Biochemist: The starting design is this nanobody: QVQLVETGGGLVQAGGSLRLSCAASGSTRLIHEMGWFRQAPGKEREFVATIEFVNGETYYADSVKGRFTISRDNGKNMVYLQMHSLKPEDTAIYYCAARLPTLPSSSESEEYWGQGTQVTVSS

Its target is a NinB family protein from Oceanospirillaceae: MAKEITIHPDSTAQQRFTALKQFMLEALTGGPISVLIRRPSRSREQEKLYHKLIAVISDQVVFETWRPDSDPGRVVYLFDRRRRRKYKPEIWKALLVDQFEQERAAMGQPLRKPGHVVPALDGSGRLVSVRPSTTGFSVSEGSDFIEFIYAYGVELGVQWPATAEEIAAAEREWIASNRGEAA

Structure prediction before any mutation:
């Protein structure tokens, strides 16, 4: 479980350093830790937001199948050998990124860093798909992805918590307020 | 709301071939699996073949392996059942079906079925 704290260069900084120290000391009782120091960014904030939405989808959506197997009545998930009924968030992220890319391409608005295919190393002629990385999304693309995930969940009938609606609305307002400033 | 329409049924002599088609319309983005089932007179509906959309994996009943092929048309919500080496015991109404994901608020997956198409194999 990752912990993230933003420290501002103001009068609260010392208090936040103290809190961070106490958190790290507690974490060390469970073994070594890694600490990453970085500048805050809009893209990082967007990453936190869409991962929250993906987690909601991952928690609620179950896949069942008609495929026969040696033990009838058992549900078998395609990517989980332990027969779980749900995809993990990282699988959902990959699926949603793929669908998002396809829909943007169909609208004539492809991602600035799109996915592609390359030949497999075995010389068979099989193609390997290289999906877009969300780290390559622009701020505008990140905002569109957040709205896409929310709309996709609505279409699925996902029970969105109020915080998910607030996240989607806030991102639309942020983009509207900041679209011209990057020039 | 998903609607499924089967086509391609008919009368064929034993050893012959037919290709069934199923067109899906409505909320088709949510479909993760489509399949074919059949029901002969006086018998229960039985599984024939299925295709899972995410990875393209196909599965067949033992009675049709090697003779039937299920496939999906990319860019369309069309699923096909290519039937070869047909036998009189393949005579049945063939139904297309689609399955959508299950939510925690529902104890059952949503399934949609077509009207069926008759396949008759004469000896």
């Amino acid at each position: 479980m990752a912990k993230e704290i933003t420290i501002h260069p103001d009068s609260t900084a010392q208090q936040r350093f103290t809190a961070l120290k106490q958190f790290m000391l507690e974490a060390l009782t469970g073994g070594p830790i890694s600490v990453l120091i970085r500048r805050p960014s809009r893209s990082r904030e967007q990453e936190k937001l869409y991962h929250k939405l993906i987690a909601v989808i991952s928690d609620q959506v179950v896949f069942e199948t008609w495929r026969p197997d040696s033990d009838p009545g058992r549900v078998v998930y395609l990517f989980d050998r332990r027969r779980r009924r749900k995809y993990k968030p990282e699988i959902w992220k990959a699926l949603l990124v793929d669908q998002f890319e396809q829909e943007r391409a169909a609208m004539g608005q492809p991602l600035r860093k799109p996915g592609h295919v390359v030949p497999a190393l075995d010389g068979s002629g099989r193609l390997v798909s290289v999906r877009p990385s969300t780290t390559g999304f622009s701020v505008s693309e990140g905002s569109d992805f957040i709205e896409f995930i929310y709309a996709y969940g609505v279409e699925l009938g996902v029970q969105w918590p109020a915080t998910a609606e607030e996240i989607a609305a806030a991102e639309r307002e942020w983009i509207a307020s900041n679209r011209g400033e990057a020039a | 709301q998903v609607q499924l329409v089967e086509t391609g049924g008919g009368l064929v002599q034993a050893g012959g071939s037919l290709r069934l088609s199923c067109a899906a319309s409505g909320s088709t983005r949510l479909i993760h699996e489509m399949g074919w089932f059949r029901q002969a007179p006086g018998k229960e509906r039985e599984f024939v073949a299925t295709i899972e959309f995410v990875n393209g994996e196909t599965y067949y009943a033992d009675s049709v392996k090697g003779r039937f092929t299920i496939s999906r048309d990319n860019g369309k919500n069309m699923v096909y059942l290519q039937m070869h080496s047909l036998k009189p015991e393949d005579t049945a109404i063939y139904y297309c079906a689609a399955r959508l994901p299950t939510l925690p608020s529902s104890s059952e997956s949503e399934e949609y079925w077509g009207q069926g198409t008759q396949v008759t194999v004469s000896s």

How does it sit?

Structural biologist: All structures and binding changes here are computed, with no measurement to confirm them. Numbering runs sequentially along each chain, not by an antibody scheme.

The nanobody surrounds target Trp66 with Glu33, Phe37, Ala97, Arg99 and Glu111. Its CDR3 loop runs along target Gln60 to Phe63, and CDR2 meets target Arg67 and Pro68. In CDR1, Arg29 forms salt bridges with target Glu103 and Glu155.

Biochemist: What happens with leucine 30 to histidine in CDR1 and alanine 98 to methionine in CDR3?

Structural biologist: The mutant ranks worse than the start, which stays. Binder Leu30 rests against target Leu156, while Ala98 only grazes target Trp66. Losing a hydrophobic contact may matter, but the mutant has no reliable pose to show it.

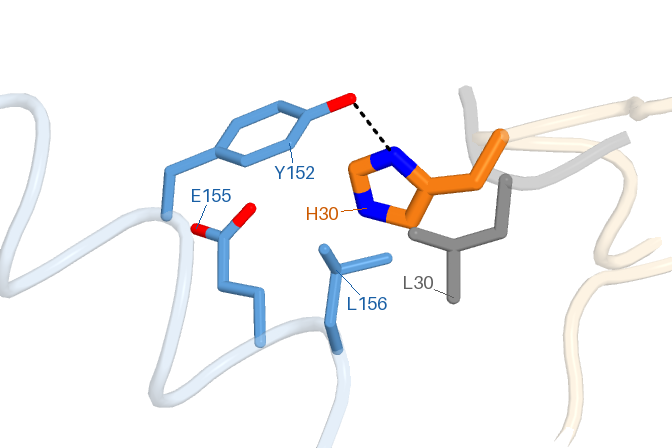
Leucine 30 to histidine near target Tyr152, Glu155 and Leu156, with the old side chain gray, the new one orange and target residues blue. Dashes in these pictures mark polar contacts in a single prediction; the text counts only contacts that most of the models share.

Biochemist: And threonine 50 to tyrosine with tyrosine 59 to isoleucine, in CDR2?

Structural biologist: The modelled interaction gets weaker, so neither is kept. Binder Tyr59 hydrogen-bonds to target Arg67 and lies against Pro68, whereas Thr50 hardly reaches the target. Isoleucine cannot make that side-chain bond, though the mutant's placement is too uncertain to assign a cause.

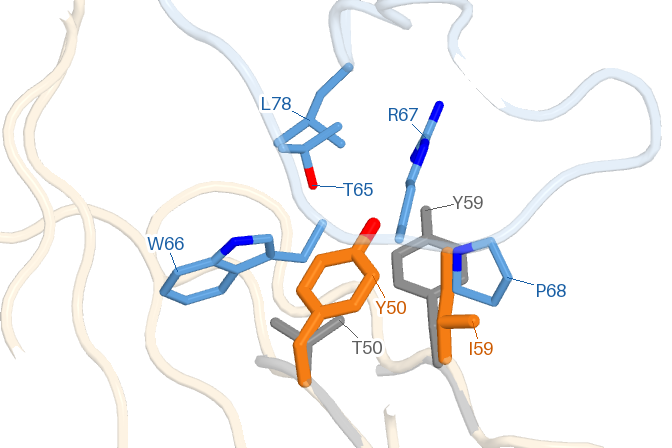
Tyrosine 59 to isoleucine and threonine 50 to tyrosine, laid onto the earlier pose near target Trp66, Arg67 and Pro68.

Biochemist: What about methionine 34 to tryptophan in CDR1 and asparagine 55 to tyrosine in CDR2?

Structural biologist: The pair is predicted to be harmless, without a gain, and is not retained. Binder Met34 just brushes target Trp66, and Asn55 has no lasting partner. Where the new rings would sit is unresolved.

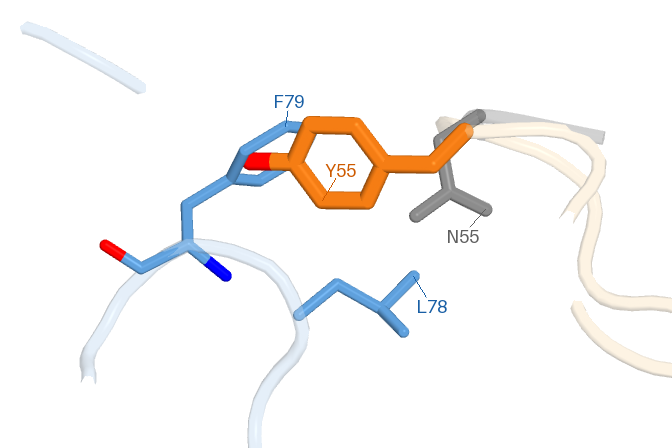
Asparagine 55 to tyrosine, laid onto the earlier pose near target Leu78 and Phe79.

Biochemist: How do proline 104 to lysine and serine 106 to glutamate fare in CDR3?

Structural biologist: The modelled interaction gets much stronger, making this the best design so far. Binder Pro104 simply leans on target Gln60. Lys104 keeps that contact, forms a salt bridge with target Asp59, and hydrogen-bonds to the backbones of both, despite the like charge of target Lys86 nearby. Ser106 has no steady partner, but now the backbones of Lys104 and Glu106 both bond to target Arg84.

Replacing proline frees a backbone NH, so the gain may reflect backbone pairing as well as charge. Neither substitution can be credited alone.

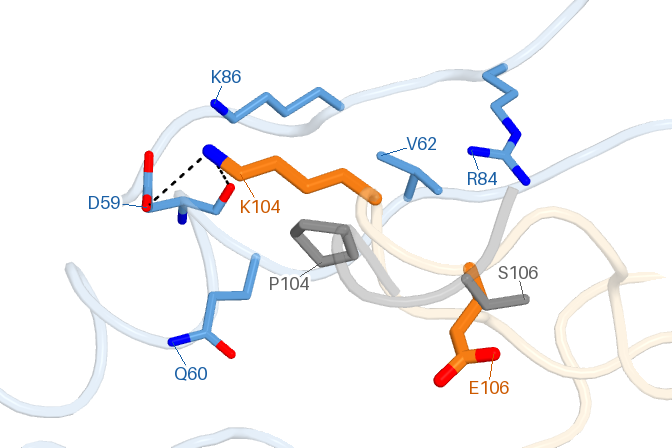
Proline 104 to lysine and serine 106 to glutamate, with target Asp59, Gln60, Arg84 and Lys86.

Biochemist: What comes of arginine 29 to serine in CDR1 with alanine 97 to asparagine in CDR3?

Structural biologist: They are predicted to destabilize the complex and are dropped. Binder Ser29 hydrogen-bonds to target Gln99 but lacks arginine's salt bridges. Asn97 loses alanine's contact with target Trp66. The pose also shifts, so the cause is hard to localize.

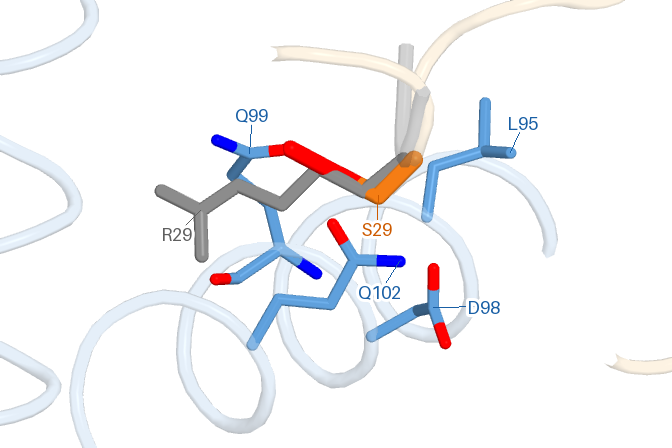
Arginine 29 to serine near target Leu95 and Gln99, with the old binder laid onto the new pose.

Biochemist: Suppose arginine 29 to serine comes with glutamate 57 to isoleucine in CDR2?

Structural biologist: That ranks worse than the best design so far, which stands. Binder Ile57 gains packing on target Arg67, and the Ser29 backbone bonds to target Tyr152, but the bridges to Glu103 and Glu155 are again absent. The shared serine is a suspect, though not isolated.

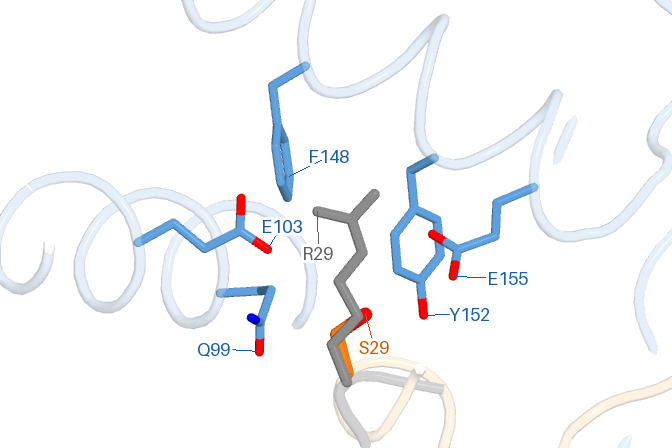
Arginine 29 to serine, with target Gln99, Glu103, Tyr152 and Glu155.

Biochemist: And proline 101 to tyrosine with serine 107 to proline, in CDR3?

Structural biologist: These are predicted to stabilize the complex greatly, and both join Lys104 and Glu106 in the best design so far. Binder Tyr101 keeps proline's contacts with target Val61 and Phe63, gives up Leu156, and reaches Tyr87 and Trp92. A large ring plausibly fills this aromatic patch better. Pro107 may contribute too: serine there scarcely meets the target, whereas the proline's backbone accepts a hydrogen bond from target Arg82.

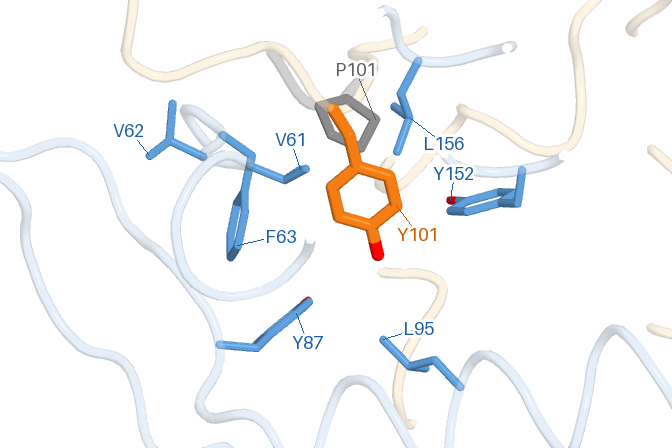
Proline 101 to tyrosine, with target Val61, Phe63, Tyr87 and Leu156.

Biochemist: What about glutamate 33 to histidine in CDR1 and valine 54 to leucine in CDR2?

Structural biologist: The mutant ranks far worse and is discarded. Binder His33 still lies against target Thr65 and Trp66 but loses glutamate's hydrogen bonds to both, and binder Glu52 also loses its bond to Thr65. Leu54 retains target Tyr87 and Leu95 but not Val75. A disrupted polar network, a poorer hydrophobic fit, or both could be responsible.

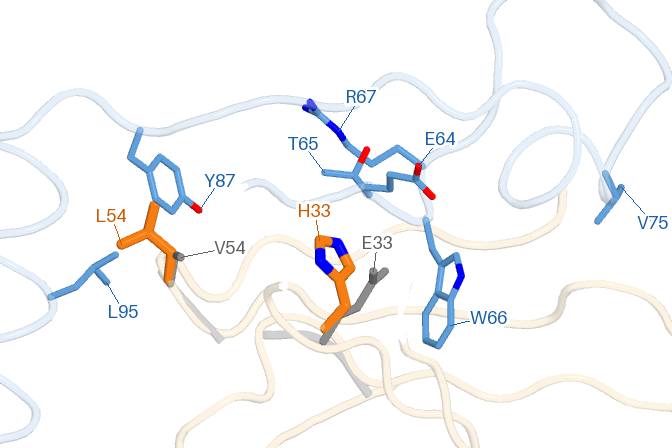
Glutamate 33 to histidine and valine 54 to leucine, with target Thr65, Trp66, Val75, Tyr87 and Leu95.

Biochemist: What follows from glycine 35 to asparagine in CDR1 and tyrosine 101 to arginine?

Structural biologist: The modelled interaction gets much weaker, so neither carries forward. Binder Arg101 contacts target Val61 and Trp92 but loses Phe63 and Tyr87, and its charge probably suits that patch poorly. Binder position 35 only skims target Trp66 either way, although adding a side chain there could strain the nanobody.

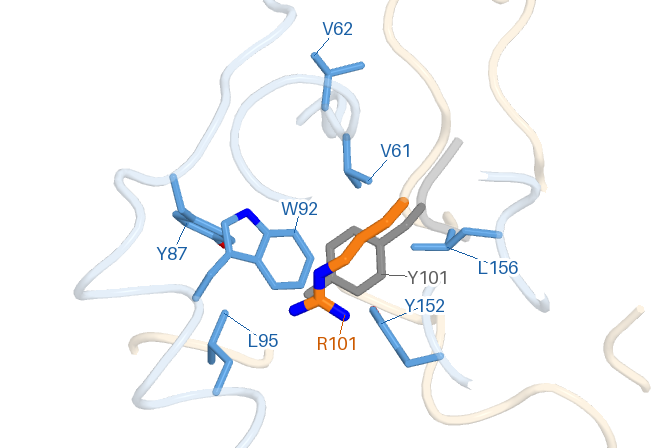
Tyrosine 101 to arginine, with target Val61, Tyr87 and Trp92.

Biochemist: And serine 27 to alanine in CDR1 with leucine 103 to phenylalanine in CDR3?

Structural biologist: Together they are predicted to be harmful and are left out. Binder Phe103 keeps leucine's contacts with target Gly157 and Val158 and adds Gln60 and Gln159, while binder position 27 stays marginal. Those local contacts don't explain the result, though CDR2 loses contacts with target Arg67, Asp71 and Arg74.

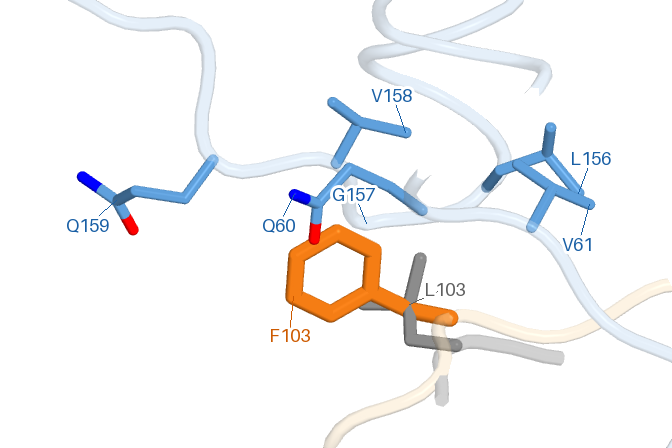
Leucine 103 to phenylalanine, with target Gln60, Gly157, Val158 and Gln159.

Biochemist: How about tyrosine 59 to lysine and proline 107 to arginine?

Structural biologist: They rank about the same, leaving the best design so far unchanged. Binder Lys59 keeps target Pro68 and trades packing on Arg67 and Asp71 for a hydrogen bond to the Trp66 backbone. Arg107 loses proline's bond to target Arg82. Gains and losses may cancel.

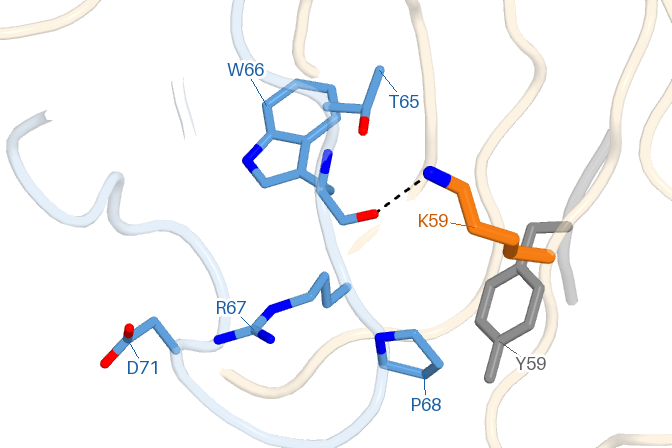
Tyrosine 59 to lysine, with target Trp66, Arg67, Pro68 and Asp71.

Biochemist: What do tyrosine 101 to phenylalanine and glutamate 106 to arginine do?

Structural biologist: The modelled interaction is essentially unchanged, and neither is adopted. Binder Phe101 contacts the same target residues as tyrosine, suggesting that the hydroxyl is dispensable. Arg106 keeps the backbone bond to target Arg84 while losing the one to Arg82. Contact through the backbone may explain why reversing the charge is tolerated.

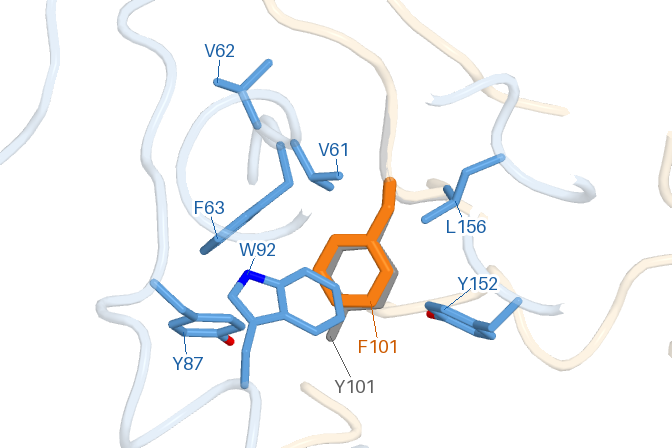
Tyrosine 101 to phenylalanine, with target Val61, Phe63, Tyr87 and Trp92.

Biochemist: And arginine 29 to histidine with lysine 104 to phenylalanine?

Structural biologist: This pair is predicted to destabilize the complex and is set aside. Binder His29 hydrogen-bonds to target Glu155 but forms no salt bridges. Phe104 keeps the bonds from its own backbone and lies against target Val62, Leu78 and Arg84, but loses Asp59. Both positions give up charge pairing, so either could be responsible.

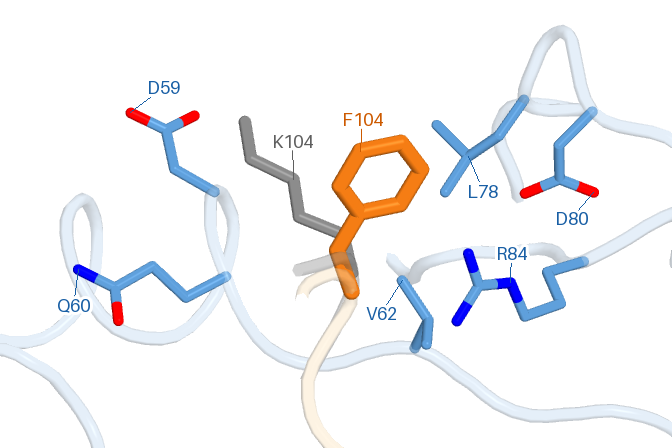
Lysine 104 to phenylalanine, with target Asp59, Val62, Leu78 and Arg84.

Biochemist: What about arginine 29 to tyrosine with lysine 104 to arginine?

Structural biologist: It ranks worse, so the binder keeps Arg29 and Lys104. Arg104 preserves most of lysine's contacts, including the bridge to target Asp59. Tyr29, like histidine, hydrogen-bonds to target Glu155 and loses Glu103. That points tentatively to position 29, although CDR2 contacts also change.

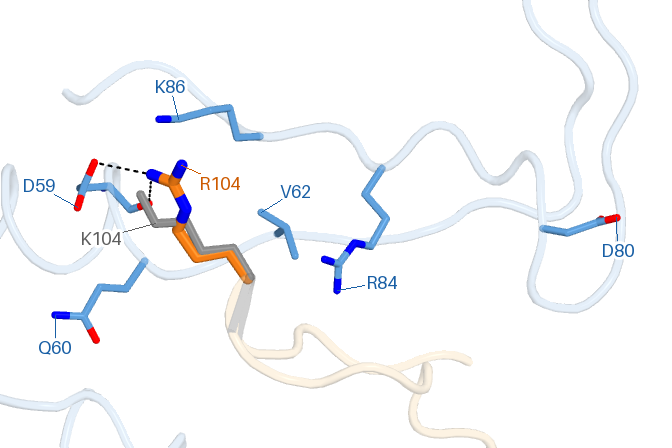
Lysine 104 to arginine, with target Asp59, Gln60, Arg84 and Lys86.

Biochemist: And leucine 30 to proline with alanine 97 to threonine?

Structural biologist: They are predicted to be harmless but no improvement, and are not kept. Binder Pro30 retains contacts with target Tyr152, Glu155 and Leu156, and Thr97 still meets target Trp66. Binder Arg29 loses both salt bridges while gaining packing and a hydrogen bond with target Leu156, so those bridges appear replaceable.

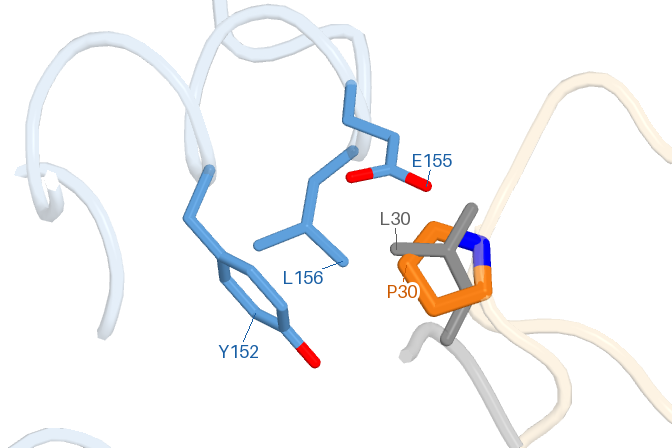
Leucine 30 to proline, with target Tyr152, Glu155 and Leu156.

Biochemist: Which design comes out best overall?

Structural biologist: The one combining proline 101 to tyrosine, proline 104 to lysine, serine 106 to glutamate and serine 107 to proline. It ranks far better than the start, with a confidently predicted interface. Its sequence is: QVQLVETGGGLVQAGGSLRLSCAASGSTRLIHEMGWFRQAPGKEREFVATIEFVNGETYYADSVKGRFTISRDNGKNMVYLQMHSLKPEDTAIYYCAARLYTLKSEPESEEYWGQGTQVTVSS

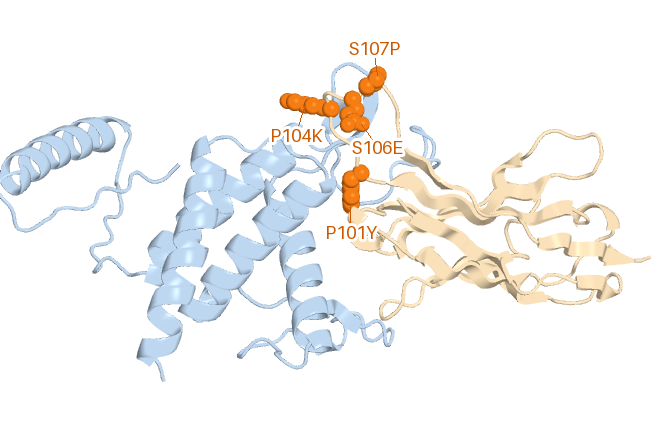
The whole final complex, with the target pale blue, the binder pale orange and side chains that differ from the start as orange spheres.

Biochemist: So what does this target want from a binder?

Structural biologist: The predictions favor tyrosine or phenylalanine at binder position 101, against target Val61, Phe63, Tyr87 and Trp92. They favor lysine at 104 beside target Asp59, and a CDR3 backbone that can bond to target Gln60, Val62, Arg82 and Arg84. The side chains at binder positions 106 and 107 seem less constrained.

They also favor keeping Arg29 near the target's helical glutamates, Glu33 bonded to the target's Trp66 loop, a small residue at 97 against that tryptophan, and the aliphatic Val54 and Leu103. They argue against arginine at 101, uncharged replacements at 29, histidine at 33 and extra bulk at 54 or 103, though each warning is inferred from substitutions made in pairs.